User: I have a bacterial GxxExxY protein as the target and a 72-residue minibinder.

Target: MKNELLFKNEVYAIVGAALEVHNVLGYGLHEKAYENALVHEFVLRRIPFEQQPRFPVIYKEVTVAEFIPDLIAFRQVIVDTKVIDQITDYERGQILNYLHITGLQVGLLLNFKHQRLQWERLVLSSRTISKPTTNERE

Starting design: SPEQDAIRQVPLIARALKRNGILVAPIVIIERDPEDFEALVAVPAEEVEKAKRVLEGEPGISNFKVIPLNLQ

Co-folded model of the target and the binder:
């Protein structure tokens, strides 16, 4: 049982950037301010990202909608910035849906509402078992 | 470690729910800090209470949350 959850170092780099944004700006701003500041911090730290990328939602080979997350970092981690009283199952369920739509395996919720940054990493665990990562099992 | 414990319980959760005929999305692990991990288990809305009972009765499974699949 030596498997690690996917993209651990990448998530911690994103959290480090978010901590700096939160330390500089403090609480009390709109979500978009934190998202834009995070984008700038990604540039300063050379974290690769896309802001507002578009994913088609496909039903029986027909595009029926577009899904647009706030950010994807390292081409692998969906990053969602929030200013909410508490992270609830609603936000977690949204991330699960985003992972399903995009085919990505890691999401990160960042809540800037309070004096301390709240964050949650959400990782599809079945991919740590079936994906080509370091695996001591056969 | 708390991370290894969370990873270890995933196949146990999946097996217990499958044995009871409960459809489950791929299980997600939530990390809030290096010592705080929880399994997030999404099942059909009508199965949520049954899934909770099944998992509460399973040895080796702890620190989980059950939510409905039909998310926005």
């Amino acid at each position: 049982m030596k498997n690690e959850l996917l993209f651990k170092n990448e998530v911690y780099a994103i959290v480090g950037a978010a901590l700096e944004v939160h330390n500089v700006l403090g609480y009390g701003l709109h979500e978009k301010a934190y998202e834009n500041a995070l984008v700038h911090e990604f540039v300063l730290r050379r974290i690769p990202f896309e802001q507002q990328p578009r994913f088609p939602v496909i039903y029986k080979e027909v595009t029926v909608a577009e899904f647009i997350p706030d950010l994807i970092a390292f081409r692998q981690v969906i990053v969602d910035t929030k200013v909410i009283d508490q992270i609830t199952d609603y936000e977690r369920g949204q991330i699960l849906n985003y992972l399903h739509i995009t085919g990505l395996q890691v999401g990160l919720l960042l809540n800037f509402k309070h004096q301390r940054l709240q964050w949650e990493r959400l990782v599809l665990s079945s991919r740590t078992i079936s994906k080509p990562t370091t695996n001591e099992r056969e | 470690s708390p991370e290894q414990d969370a990873i270890r319980q995933v196949p146990l959760i999946a097996r217990a729910l499958k044995r009871n005929g409960i459809l489950v999305a791929p299980i997600v692990i939530i990390e809030r800090d290096p010592e705080d991990f929880e399994a997030l288990v999404a099942v059909p809305a009508e199965e949520v209470e049954k899934a909770k009972r099944v998992l509460e009765g399973e040895p080796g499974i702890s620190n989980f949350k059950v939510i409905p699949l039909n998310l926005q």

How does the binder sit?

Model: Its first strand pairs with the target's strand from Arg121 to Ser125. Its first helix lies against the target's N-terminal region, around Leu5, while binder Lys65 and Ile67 meet Asp89 on a target helix. All structures and outcomes here are computed, and no binding has been measured.

User: Each trial is compared with the baseline, the best design so far. What happens with the binder swaps Ile27 to Leu and Arg32 to Ile?

Model: The calculation strongly disfavors them. Ile27 hydrogen-bonds through its backbone to target Ser125, and Arg32 forms a salt bridge with target Glu120. After the swaps, the binder has no reliable placement, and neither can be singled out as the cause.

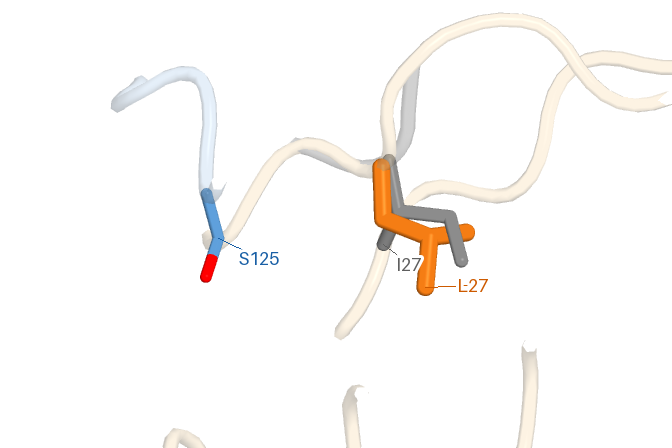
Binder Ile27 to Leu near target Ser125, with the old side chain gray, the new one orange and target residues blue. Only one of the repeated predictions is pictured each time, with dashes for its possible hydrogen bonds; the text counts only contacts that most of the models share.

User: And Glu31 to Lys?

Model: That is predicted to weaken binding. Glu31 hydrogen-bonds to target Tyr12, rests against that ring and Trp119, and forms a salt bridge with Arg121. Lysine keeps only the backbone pairing with Arg121, probably because a positive charge suits that neighbor poorly. Binder Glu3 also loses its hold on target Leu5 and Lys8.

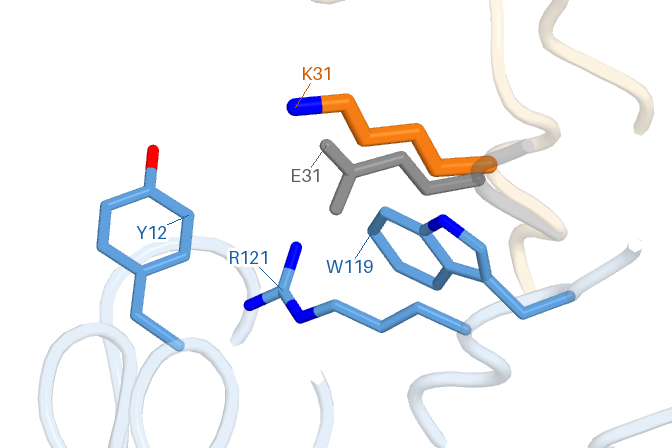
Binder Glu31 to Lys beside target Tyr12, Trp119 and Arg121.

User: What about Val24 to Glu?

Model: The predicted effect is positive, and this becomes the baseline. Val24, in the first strand, makes no lasting contact, whereas glutamate reaches target Ser130. Elsewhere, binder Glu3 gains a salt bridge with target Arg121, while binder Val28 and Leu40 leave target Leu96. The benefit may come partly from this resettling.

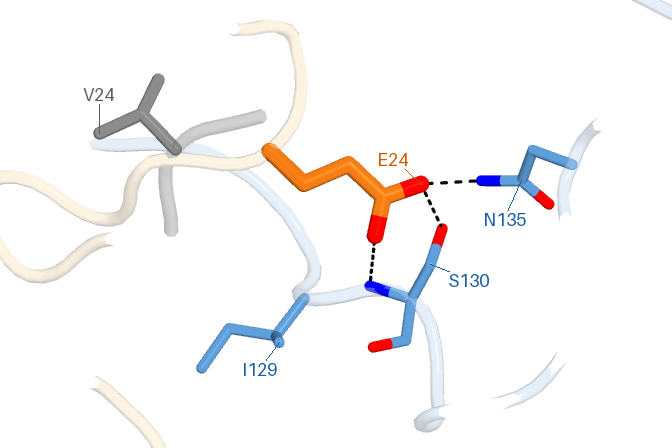
Binder Val24 to Glu near target Ile129, Ser130 and Asn135, with the old binder laid onto the new pose.

User: How do Glu3 to Lys and Glu24 to Leu fare?

Model: The pair is disfavored by the calculation. Glu3, in the first helix, forms salt bridges with target Lys8 and Arg121. Lysine pairs with target Glu4 instead, but puts a like charge near Lys8. Leu24 only grazes target Thr128 and Ser130, so either swap could contribute.

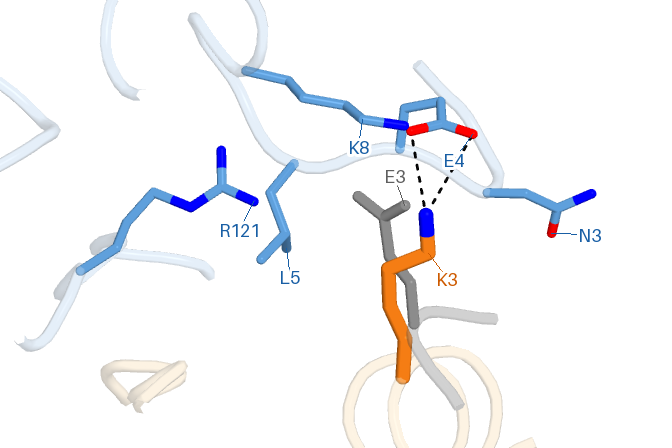
Binder Glu3 to Lys among target Asn3, Glu4, Leu5, Lys8 and Arg121.

User: What does Glu31 to Asp do?

Model: It weakens predicted binding. Aspartate keeps the salt bridge and backbone pairing with target Arg121 but loses Tyr12 and Trp119. Charge alone seems insufficient here, since glutamate's extra carbon appears necessary to reach the aromatic rings.

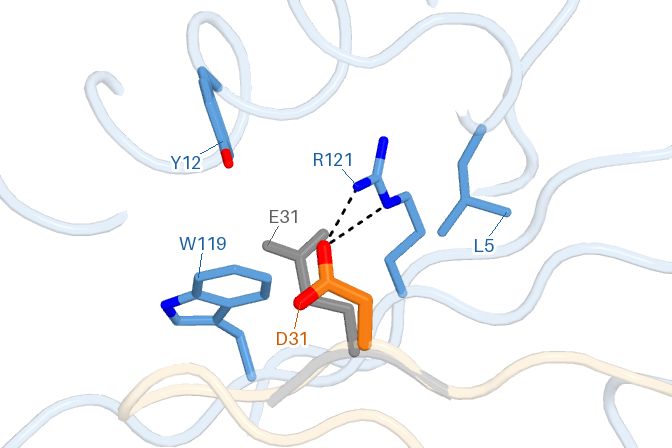
Binder Glu31 to Asp near target Leu5, Tyr12, Trp119 and Arg121.

User: Suppose Ile27 to Leu comes with Leu69 to Phe?

Model: The prediction is essentially unchanged, so the baseline stays. Leu27 retains the backbone pairing with target Ser125 but loses contact with Ser126. In a loop, Phe69 reaches target Leu96, Asn97 and His100, where leucine had no regular partner. The swaps may offset each other, or both may matter little.

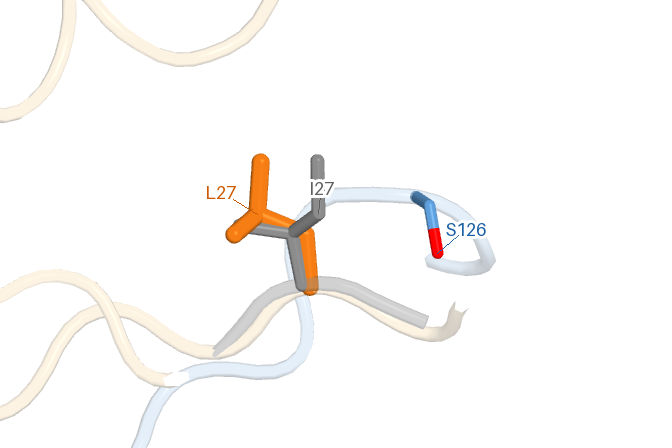
Binder Ile27 to Leu beside target Ser126.

User: How about Leu23 to Ala with Pro34 to Arg?

Model: Their predicted effect is negative. Loop position 23 stays clear of the target with either residue. Pro34 only brushes target Tyr12, while arginine lies against Tyr12 and Trp119, and binder Asp33 gains backbone pairing with Trp119. These gains don't explain the result; the cost could lie within the binder's own loops.

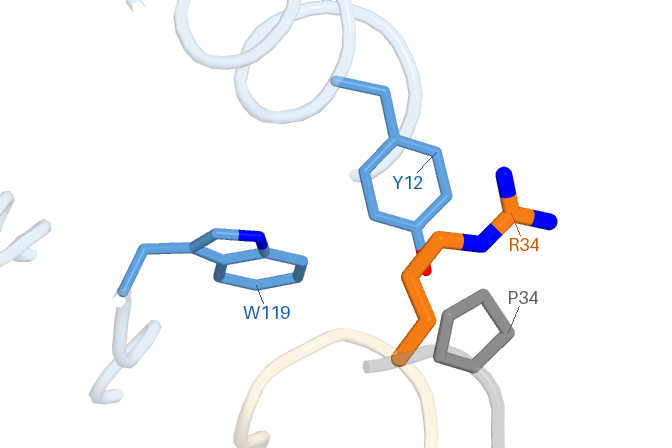
Binder Pro34 to Arg beside target Tyr12 and Trp119.

User: And Ile67 to Tyr?

Model: It is predicted to weaken binding sharply. Ile67, in the third strand, rests on target Asp89. Tyrosine keeps that contact and adds Gly93, while binder Gln4 loses a hydrogen bond to target Asn3. An aromatic ring may be too bulky against this target helix, though the contacts alone don't establish that.

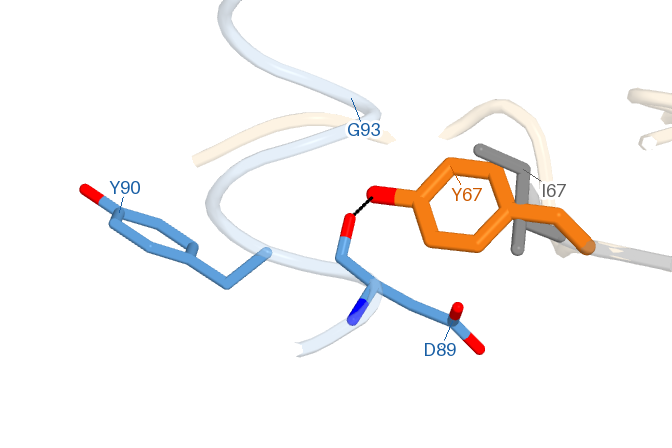
Binder Ile67 to Tyr near target Asp89, Tyr90 and Gly93.

User: What comes of Glu3 to Ala and Leu71 to Asn?

Model: The calculation disfavors the combination. Alanine gives up Glu3's salt bridges to target Lys8 and Arg121 and its hydrogen bond to the Leu5 backbone, merely skimming Asn3. Near the binder's C-terminus, asparagine loses Leu71's contact with target Gly93. Both losses could matter.

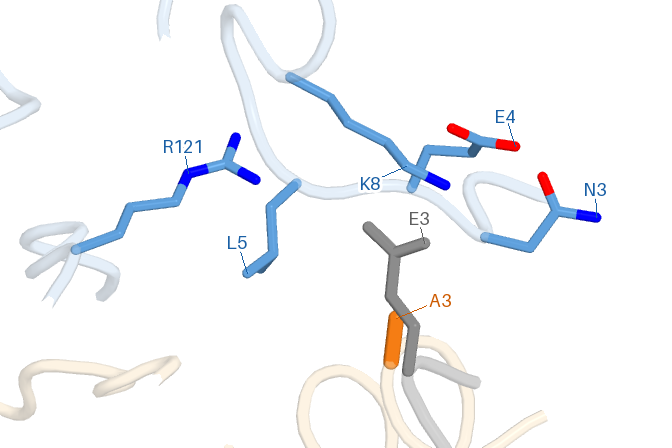
Binder Glu3 to Ala among target Asn3, Glu4, Leu5, Lys8 and Arg121.

User: What about Ile7 to Val with Arg32 to Leu?

Model: The predicted effect is strongly negative. In the first helix, the smaller valine still meets target Asn3 and Leu5 but loses Glu4. Leu32 touches target Glu120 but cannot form a salt bridge. Removing arginine also removes a like charge near target Arg92, but any relief doesn't make up for the pair's cost.

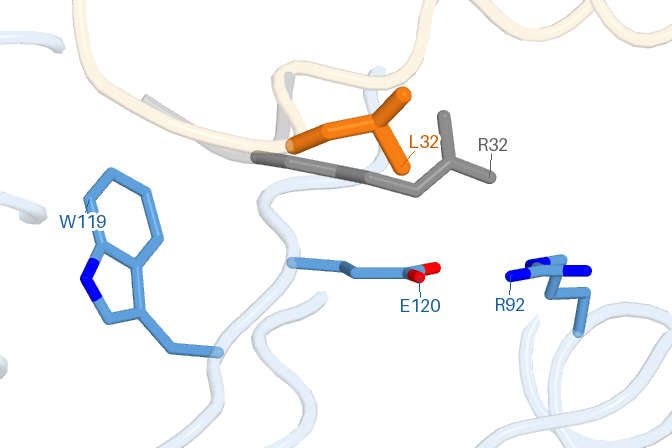
Binder Arg32 to Leu near target Arg92, Trp119 and Glu120.

User: And Ala25 to Ser with Pro26 to Asp?

Model: Together they are predicted to strengthen binding, and both enter the baseline. Ala25 and Pro26 have only glancing contacts around target Ser126. Ser25 now pairs its backbone with target Thr128, while Asp26 sits against Leu96 and Leu124 and hydrogen-bonds to His100. Replacing proline may free the strand to extend its pairing, although neither swap is tested alone.

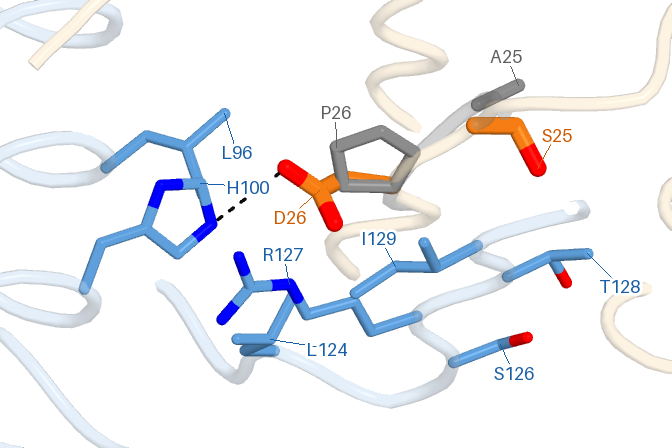
Binder Pro26 to Asp and Ala25 to Ser near target Leu96, His100, Leu124 and Ser126 through Ile129.

User: What does Gln4 to Arg do?

Model: It makes no appreciable difference to the prediction and is not kept. In this baseline, the helix residue Gln4 only brushes target Asn3. Arginine does the same, finding no partner for its charge.

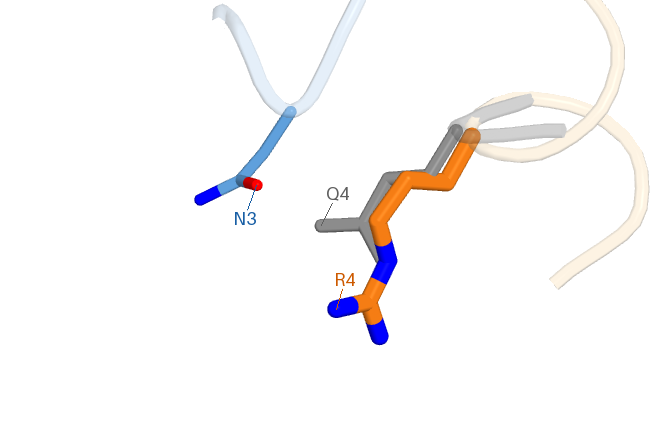
Binder Gln4 to Arg beside target Asn3.

User: How does Asn70 to Asp fare?

Model: The predicted effect is neutral, so asparagine stays. This loop residue skims target Asn97, and aspartate skims Gly93 as well. Such light contact probably leaves little for the charge to change.

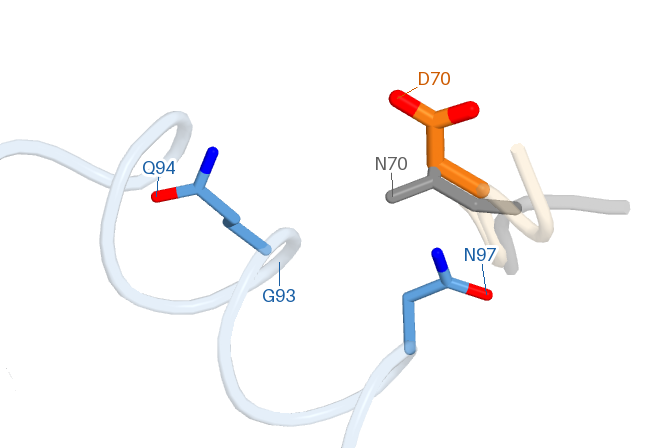
Binder Asn70 to Asp near target Gly93, Gln94 and Asn97.

User: Suppose Ile30 to Phe comes with Pro34 to Met?

Model: That pair is heavily disfavored by the calculation. Phe30 keeps isoleucine's contacts with target Glu120 and Leu122 and adds Arg92. Met34 adds target Tyr12 to proline's contact with Trp119. The contacts offer no clear cause, but crowding at the paired strands or losing proline's rigidity could be responsible.

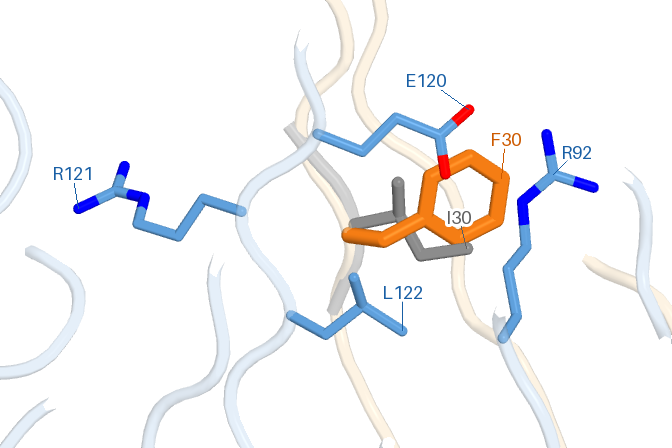
Binder Ile30 to Phe near target Arg92, Glu120, Arg121 and Leu122.

User: And Pro11 to Ser?

Model: Predicted binding stays about level, and the baseline stands. Neither residue at this helix position makes lasting contact with the target. Binder Val28 loses its contact with target Val123, apparently at little cost.

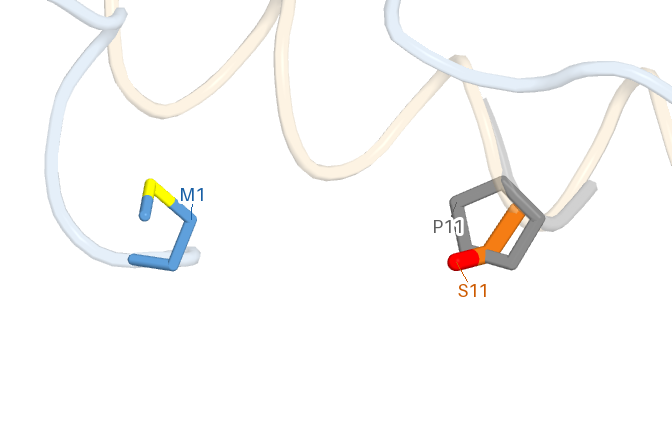
Binder Pro11 to Ser near target Met1.

User: What about Glu31 to Met with Arg32 to Ser?

Model: They are predicted to weaken binding. Met31 keeps the backbone pairing with target Arg121 and touches Leu5, but loses Tyr12, Trp119 and the salt bridge. Ser32 still meets target Glu120, without arginine's charge pairing. Losing these neighboring salt bridges is a plausible cause, though each swap's share is unknown.

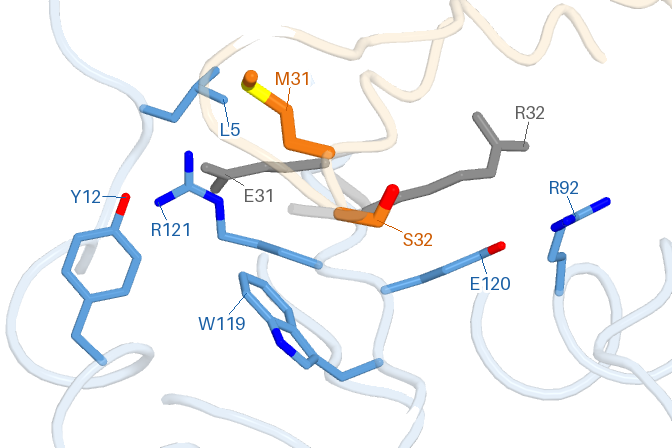
Binder Glu31 to Met and Arg32 to Ser near target Leu5, Tyr12, Arg92, Trp119, Glu120 and Arg121.

User: How do Val10 to Ala and Ile67 to Phe fare?

Model: The calculation disfavors them by a wide margin. Val10 rests on target Ser125 and Ile67 on target Asp89, but after the swaps the model cannot place the binder with confidence. This fits the earlier suspicion about rings at position 67, though shrinking Val10 may also contribute.

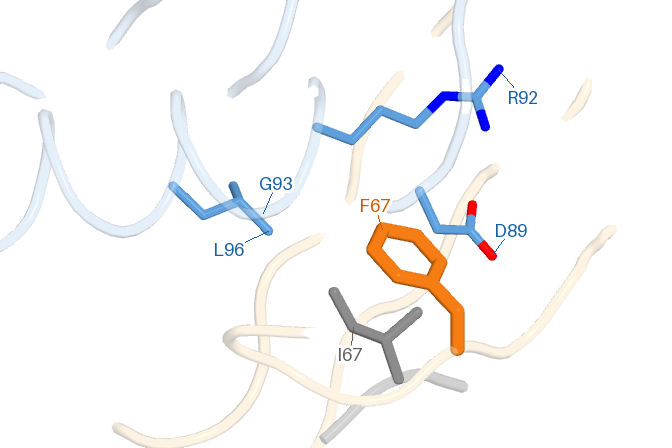
Binder Ile67 to Phe near target Asp89, Arg92, Gly93 and Leu96.

User: Which design is best overall?

Model: The one carrying Val24 to Glu, Ala25 to Ser and Pro26 to Asp. The calculation favors it greatly over the start and is confident in its interface.

Final design: SPEQDAIRQVPLIARALKRNGILESDIVIIERDPEDFEALVAVPAEEVEKAKRVLEGEPGISNFKVIPLNLQ

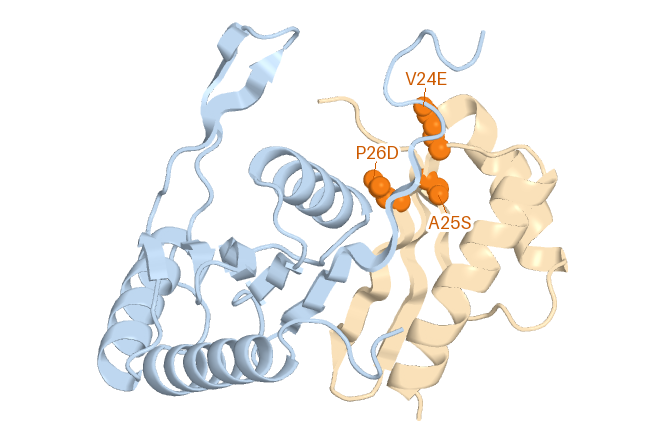
The whole final complex, with the target pale blue, the binder pale orange and side chains that differ from the start as orange spheres.

User: So what does this target want from a binder?

Model: The predictions favor a strand paired along the target from Arg121 to Thr128. At one end, they prefer binder Glu24 and the combination of Ser25 with Asp26, which reaches target His100. In the middle, the hydrophobic binder residues Ile27 through Ile30 cover the target strand. At the other end, binder Glu31 has the clearest support, offering both charge for target Arg121 and reach for Tyr12 and Trp119.

With less certainty, since their swaps come in pairs, the predictions favor an acidic binder residue at position 3 for target Lys8 and Arg121, and arginine at 32 for target Glu120. The same caution applies to keeping binder Ile7 against target Leu5, Val10 against target Ser125, and Pro34 by target Trp119.

They disfavor shortening Glu31 or reversing its charge, and replacing the compact Ile67 with an aromatic ring, a warning that may extend to Ile30. The swaps at binder positions 4, 11 and 70 change little, and added contact alone does not reliably improve predicted binding.